Mutating a nanobody against a DUF1076 protein

The target, a DUF1076 domain-containing protein from Enterobacteriaceae: MADSVENQLNGGNSFLDVFSTYMGQVISEFMHSNDNRIELLQRRLHSCSFLVNIEEMSYIDEALQCPITLAIPQRGVFLRNAEGSRVCSLYDEMALSRIINDGMHHPLSREPITLSMLVAREQCEFDCSIGHFTVRSDCYSV

The starting binder, a nanobody: QVQLVESGGGLVQAGGSLRLSCAASGSISSFDSEGWYRQAPGKQRELVAAIFSNHYTFYADSVKGRFTLSRDNAKNTVYLQMNSLKPEDTAVYYCNVRTDSIYWGQGTQVTVSS

Predicted complex (target, then binder):
């Protein structure tokens, strides 16, 4: 069995050579997968971002503060507070982009940031009864 | 309730260093973030550096590589080591802790002369 494996890896390869090649491939696959995830998240972030209307938003300014910067963003994006949460918060686009690039987990839920957490502006509305932005329940896209 | 007391601000020449301290009193069993914000005259308050509960430290681009955020858990104190200070770093620096609520210190003035 062991001799058969060495013979199939012809070229003078030892078990250590095959193992080293395999581990190199596993590491490469991991790095490429992570880069693709970050790129997809960045595209979603950009597509969901919008200019914050300060005139309209001065009325509810505590709800408009980015959880990272604690300031009202010039360009913002809605992020669900946790995976599957209807409640969302307004983030500064650049600060959130930086967090995604650095592979940081969600600032509030501490879980990995996912595509479904990034929500389009038109899918979120302010719910006065709870004092938070929420995702509309009948939206056909996330 | 949580109370935050900042110290370590002052006047320093460009290229110099300061270390800010933020001592927290009260019961903090867990936190979402803690860190430092600053506000220069006529400007909006901006994030300087914060550490999150996942141990990630976020630095503003303008301070990355010059400022270091650290924590002493035994003293319940957060530090901001500020090196290679520039006149543009002149501001009131505020300590912040976020749990289920947001807590601010009173602020400490940092002035960097050219």
């Amino acid at each position: 069995m062991a001799d058969s494996v060495e013979n199939q890896l012809n070229g003078g390869n030892s078990f250590l050579d095959v193992f080293s090649t395999y581990m190199g491939q596993v590491i490469s696959e991991f790095m490429h997968s992570n880069d693709n995830r970050i790129e997809l998240l960045q595209r979603r972030l950009h597509s969901c971002s919008f200019l914050v209307n300060i005139e309209e938003m001065s009325y509810i300014d505590e709800a408009l503060q980015c959880p990272i910067t604690l300031a009202i963003p010039q360009r913002g994006v809605f992020l669900r507070n946790a995976e599957g949460s209807r409640v969302c918060s307004l983030y500064d686009e650049m600060a959130l982009s930086r967090i995604i690039n650095d592979g940081m987990h969600h600032p509030l839920s501490r879980e990995p940031i996912t595509l479904s957490m990034l929500v389009a502006r038109e899918q979120c509305e302010f719910d006065c009864s709870i004092g938070h932005f929420t995702v509309r329940s009948d939206c056909y896209s996330v | 309730q949580v109370q935050l007391v900042e110290s370590g601000g002052g006047l320093v020449q460009a290229g110099g260093s300061l270390r800010l301290s933020c001592a927290a009193s009260g019961s903090i069993s867990s936190f979402d973030s803690e860190g430092w914000y600053r506000q220069a005259p006529g400007k909006q308050r901006e994030l300087v550096a914060a550490i999150f509960s996942n141990h990630y430290t976020f630095y503003a681009d303008s301070v990355k590589g010059r400022f270091t955020l650290s924590r002493d858990n035994a003293k319940n104190t957060v530090y901001l080591q500020m090196n290679s200070l520039k006149p543009e770093d002149t501001a009131v620096y505020y300590c912040n802790v976020r749990t289920d609520s947001i807590y601010w210190g009173q602020g400490t003035q940092v002035t960097v002369s050219s």

Numbering runs sequentially along each chain, with no antibody scheme. The structures and the effect of each sequence change are computed, not measured.

The target site comprises a largely hydrophobic loop from Gln65 to Ile72, a helix bearing Arg98, Ile99 and Asp102, and a loop from Met104 to Arg110. The binder's framework and CDR3 cover the first loop, CDR2 meets the helix and second loop, and CDR1 reaches target Arg110. Each variant is compared with the best design so far, the parent sequence.

Suppose D32Y+F52N is introduced into the binder. What happens to its binding?

Prediction: It probably weakens sharply. In the parent sequence, Asp32 in CDR1 forms a salt bridge with target Arg110, and Phe52 in CDR2 rests against target Ile68 and Pro107. The variant has no reliable pose, but losing the charge pair and putting a polar amide beside hydrophobic residues could both hurt.

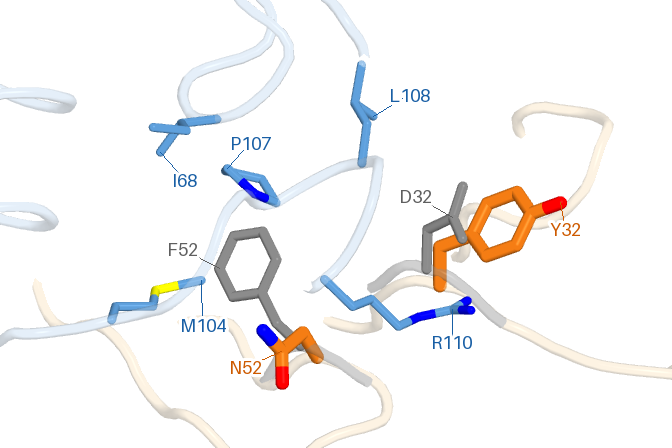
D32Y+F52N laid onto the parent's pose, with old side chains gray, new ones orange, and target Ile68, Pro107, Arg110 and neighbours blue. In every panel, a dashed line is a polar contact in that particular model; the text counts only contacts that most of the models share.

Does F31H+Y56F favour binding or disfavour it?

Prediction: It strongly disfavours it. Binder Phe31 in CDR1 hydrogen-bonds to target Arg110 through its backbone, while Tyr56 in CDR2 hydrogen-bonds to target Asp102 and lies against Met104. Phenylalanine lacks tyrosine's hydroxyl, a plausible cost, though the variant's placement is too uncertain to trace new contacts.

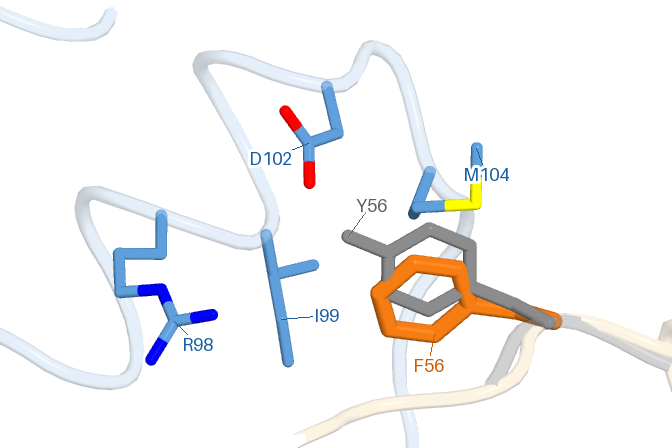
Y56F beside target Arg98, Ile99, Asp102 and Met104.

Which direction does binding move with F31W+Y56D?

Prediction: Steeply downward, with no dependable pose. Aspartate at binder position 56 removes the ring and would bring a negative charge toward target Asp102. The bulkier Trp31 may also disturb the backbone bond to target Arg110.

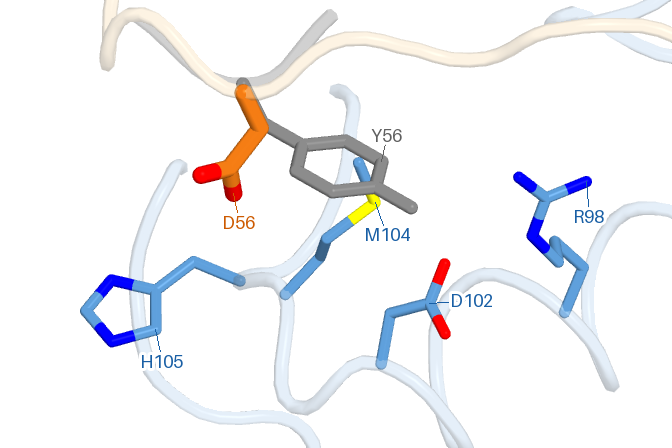
Y56D beside target Arg98, Asp102, Met104 and His105.

Is binding lower or higher after S33I+I102R?

Prediction: Higher. In CDR1, Ser33 has no consistent partner, whereas Ile33 sets a hydrophobic side chain against target Pro67. In CDR3, Arg102 keeps isoleucine's contact with target Leu70, and its long polar side chain adds a hydrogen bond to Gln65. Elsewhere, binder Phe52 gains target Ile99 and binder Asn96 gains Leu70, while binder Leu47 and Arg98 let go of target Ile68 and Pro67, respectively. Either mutation could explain the gain, and both enter the parent sequence.

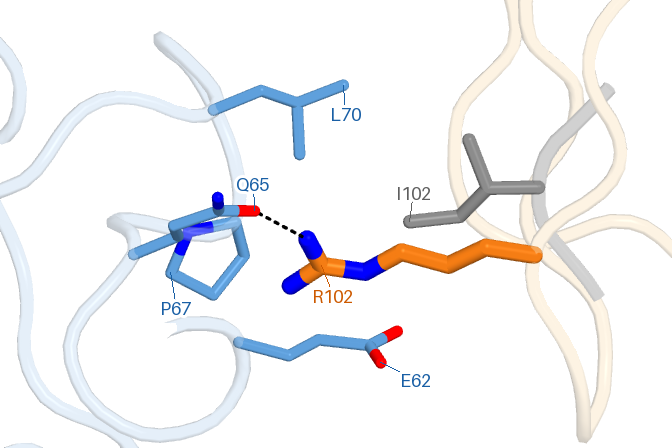
I102R beside target Glu62, Gln65, Pro67 and Leu70.

Suppose I33P+Y56I is introduced. What happens to binding?

Prediction: It likely falls a long way, and the binder cannot be placed reliably. Proline replaces the isoleucine touching target Pro67 and may distort CDR1. Ile56 cannot reproduce tyrosine's hydrogen bond to target Asp102.

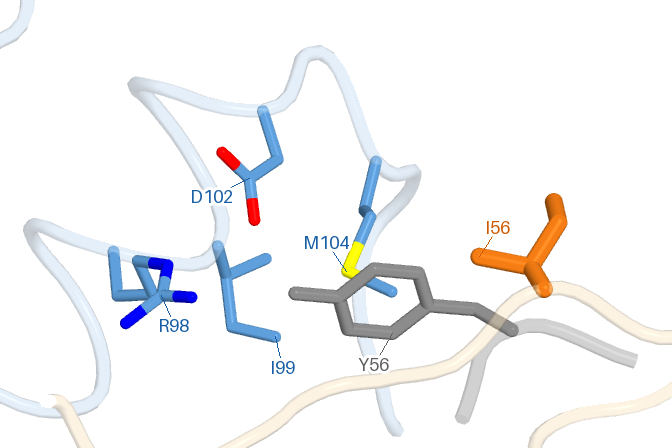
Y56I near target Arg98, Ile99, Asp102 and Met104.

Does I33V+S53G+Y59L favour binding or disfavour it?

Prediction: It heavily disfavours it. Valine shortens the side chain on target Pro67, and glycine removes the CDR2 hydroxyl bonded to target Arg110. Binder Tyr59 bonds to target Arg98 through its backbone, which leucine could do too. Without a trustworthy pose, the cause stays open.

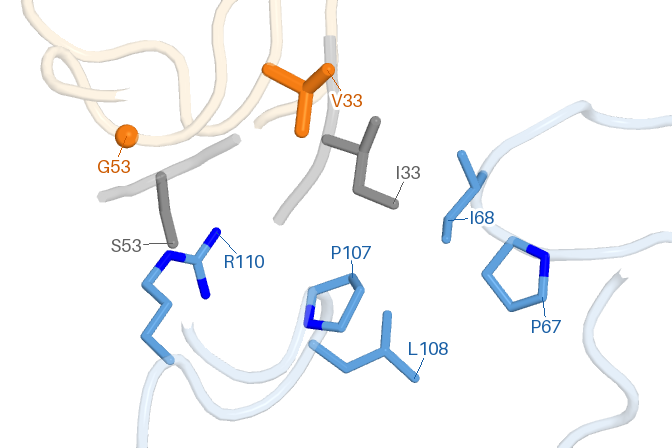
I33V+S53G among target Pro67, Ile68, Pro107, Leu108 and Arg110.

Which way does binding move with F31Y+S53Q+F58L?

Prediction: Downward. Binder Tyr31 loses the backbone bond to target Arg110, and Gln53 touches that arginine without serine's hydrogen bond. In CDR2, Phe58 spans target Ile68, Ala95, Arg98 and Ile99, but the smaller Leu58 reaches only Arg98. The losses come together, so none can be singled out.

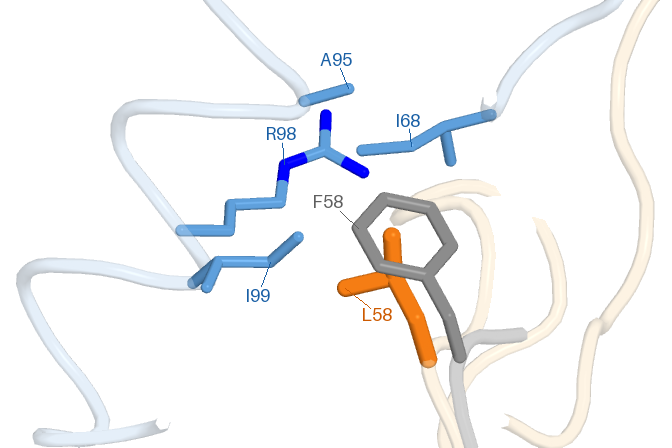
F58L facing target Ile68, Ala95, Arg98 and Ile99.

Is binding lower or higher after N54Y+Y56F?

Prediction: Much lower, with no convincing pose. Binder Asn54 only grazes target Met104 and His105, and a large ring may fit poorly there. Phe56 again lacks the hydroxyl for target Asp102, which makes that bond a recurring suspect.

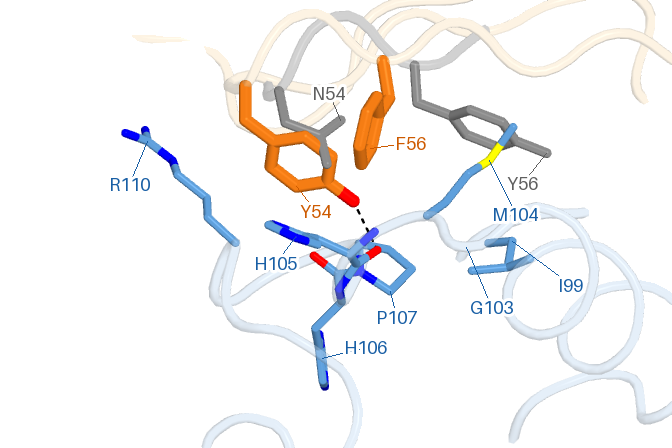
N54Y+Y56F near target Ile99, Met104, His105, Pro107 and Arg110.

Suppose the binder receives Y59A+R102Y. What happens to its binding?

Prediction: It probably weakens. Binder Ala59 retains the backbone bond to target Arg98. Tyr102 still leans on target Leu70 but gives up the hydrogen bond to Gln65. That loss may contribute, as may removing the Tyr59 ring from the binder's own structure.

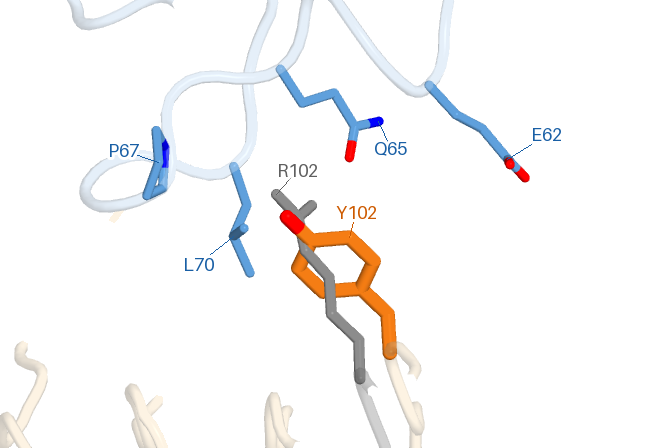
R102Y beside target Glu62, Gln65, Pro67 and Leu70.

Does F52I+F58L+R102I favour binding or disfavour it?

Prediction: It favours it. Binder Ile52 keeps target Ile99 and Pro107 but loses Ile68, Leu58 keeps only target Arg98, and Ile102 loses its hold on target Gln65 and Leu70. These shrinking contacts do not explain the gain. They do show that Leu58, seen earlier in a poorer variant, is acceptable in different company. All three mutations enter the parent sequence.

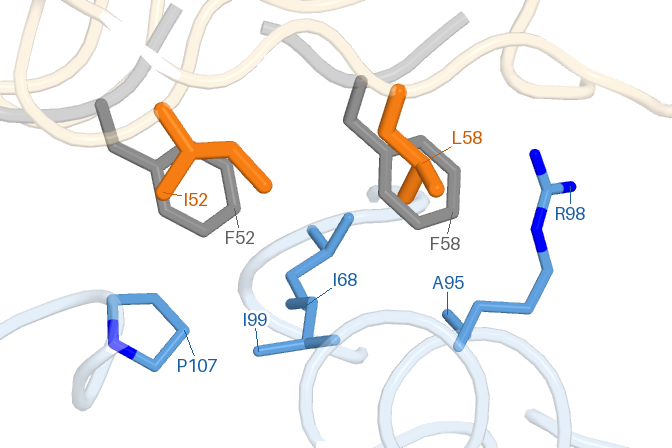
F52I+F58L among target Ile68, Ala95, Arg98, Ile99 and Pro107.

Which direction does binding move with F31E+N54Q?

Prediction: Far downward. Glutamate might seem a natural partner for target Arg110, yet binder Glu31 only brushes it, and the backbone bond is gone. Gln54 loses asparagine's faint contact with the same arginine. Perhaps the Phe31 ring holds CDR1 in a shape that presents its backbone.

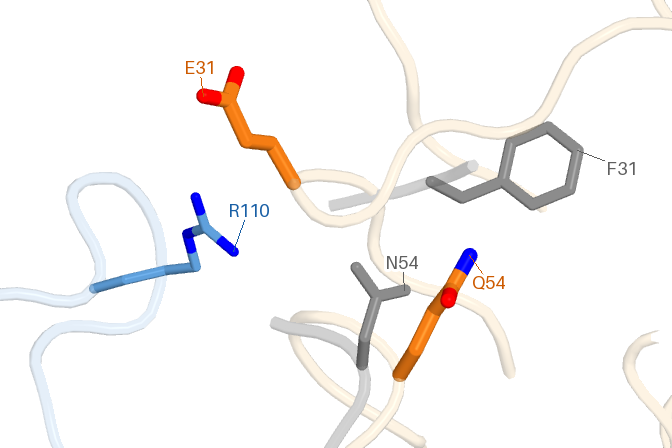
F31E+N54Q near target Arg110, with the parent laid onto the variant's pose.

Is binding lower or higher after Y56Q+L58T?

Prediction: Far lower, and the pose is uncertain. Glutamine can form hydrogen bonds but lacks the ring that binder Tyr56 lays against target Asp102 and Met104. Threonine offers less hydrophobic surface than leucine to target Arg98. Either could loosen CDR2.

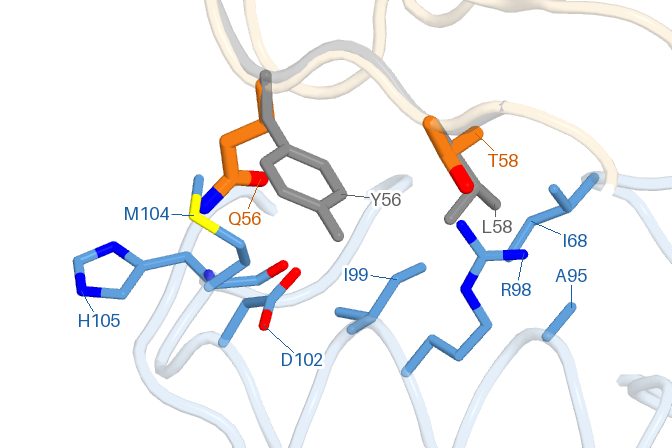
Y56Q+L58T laid onto the parent's pose, near target Arg98, Ile99, Asp102 and Met104.

Suppose D32R+I102R is introduced. What happens to binding?

Prediction: It likely improves. Binder Arg32 gives up aspartate's salt bridge and lies against target Arg110 despite their like charges, while touching Leu108 and hydrogen-bonding to its backbone. Binder Ser29 gains a backbone bond to target Arg110. Arg102, unlike the isoleucine it replaces, rests on target Leu70 and bonds to both the side chain and backbone of Gln65. The new contacts plausibly outweigh the repulsion, and both mutations enter the parent sequence.

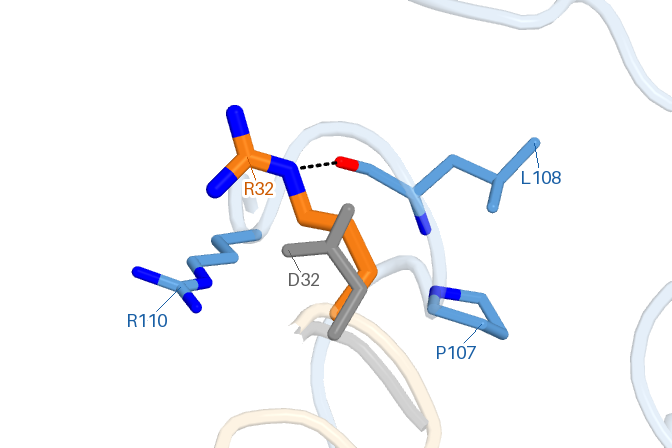
D32R beside target Pro107, Leu108 and Arg110.

Does F31Y+R32A favour binding or disfavour it?

Prediction: It strongly disfavours it. Binder Ala32 only skims target Pro107 and Leu108, without arginine's hydrogen bond. Binder positions 29 and 31 both lose their backbone bonds to target Arg110, suggesting that CDR1 loosens as a unit.

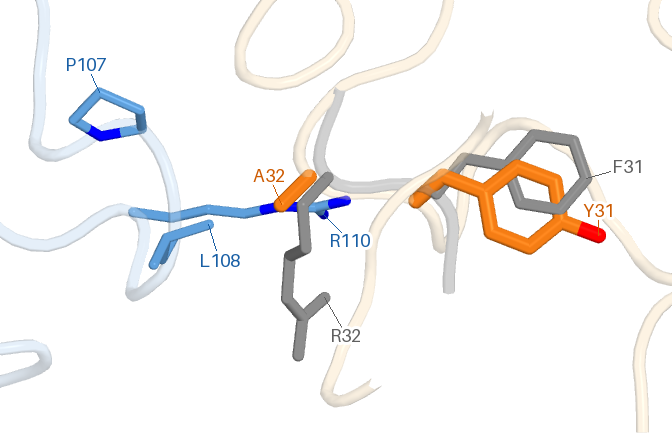
F31Y+R32A beside target Pro107, Leu108 and Arg110.

Which way does binding move with S29G+S53D?

Prediction: Downward. Binder Asp53 turns serine's glancing contact with target Arg110 into a salt bridge, binder Ser30 gains a hydrogen bond to that arginine, and binder His55 meets target Met104. However, Gly29 loses the backbone bond to Arg110, and binder Arg32 no longer lies against it. Flexible glycine may unsettle CDR1, or the aspartate may draw Arg110 away from its other partners.

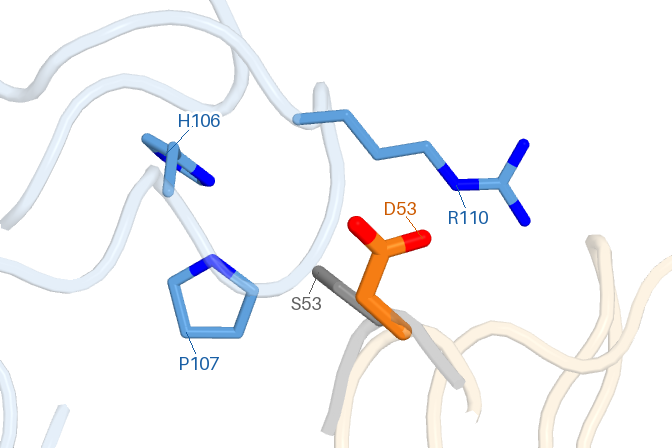
S53D beside target His106, Pro107 and Arg110.

The best design overall carries D32R+S33I+F52I+F58L+I102R. Its modelled interface is confident, and it is predicted to bind far better than the start.

Its sequence: QVQLVESGGGLVQAGGSLRLSCAASGSISSFRIEGWYRQAPGKQRELVAAIISNHYTLYADSVKGRFTLSRDNAKNTVYLQMNSLKPEDTAVYYCNVRTDSRYWGQGTQVTVSS

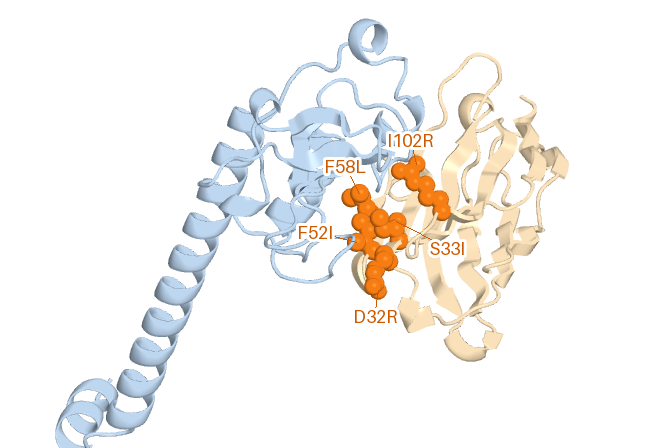
The final complex, with the target pale blue, the binder pale orange, and side chains that differ from the start as orange spheres.

So what does this target want? Along its Gln65 to Ile72 loop, the predictions favour hydrophobic cover edged with hydrogen bonds. Binder Ile33 covers target Pro67 and Ile68, framework Tyr37 and Trp104 cover Leu70, and binder Arg102 reaches Gln65.

At the helix, they favour tyrosine at binder position 56, offering a hydroxyl to target Asp102 and a ring to nearby Met104. Hydrophobic side chains suit binder positions 52 and 58, and they need not be aromatic. Target Arg98 is held by binder Asp61 and the backbone at position 59.

Around target Leu108 and Arg110, the predictions favour a CDR1 with Ser29 and Phe31 presenting their backbones and a long Arg32 reaching Leu108. They argue against adding acids merely to match Arg110, introducing glycine or proline into these binder loops, and replacing Phe31 or Tyr56. Every variant replacing either of those two fares worse, though always alongside other mutations, so each position's own share remains an inference.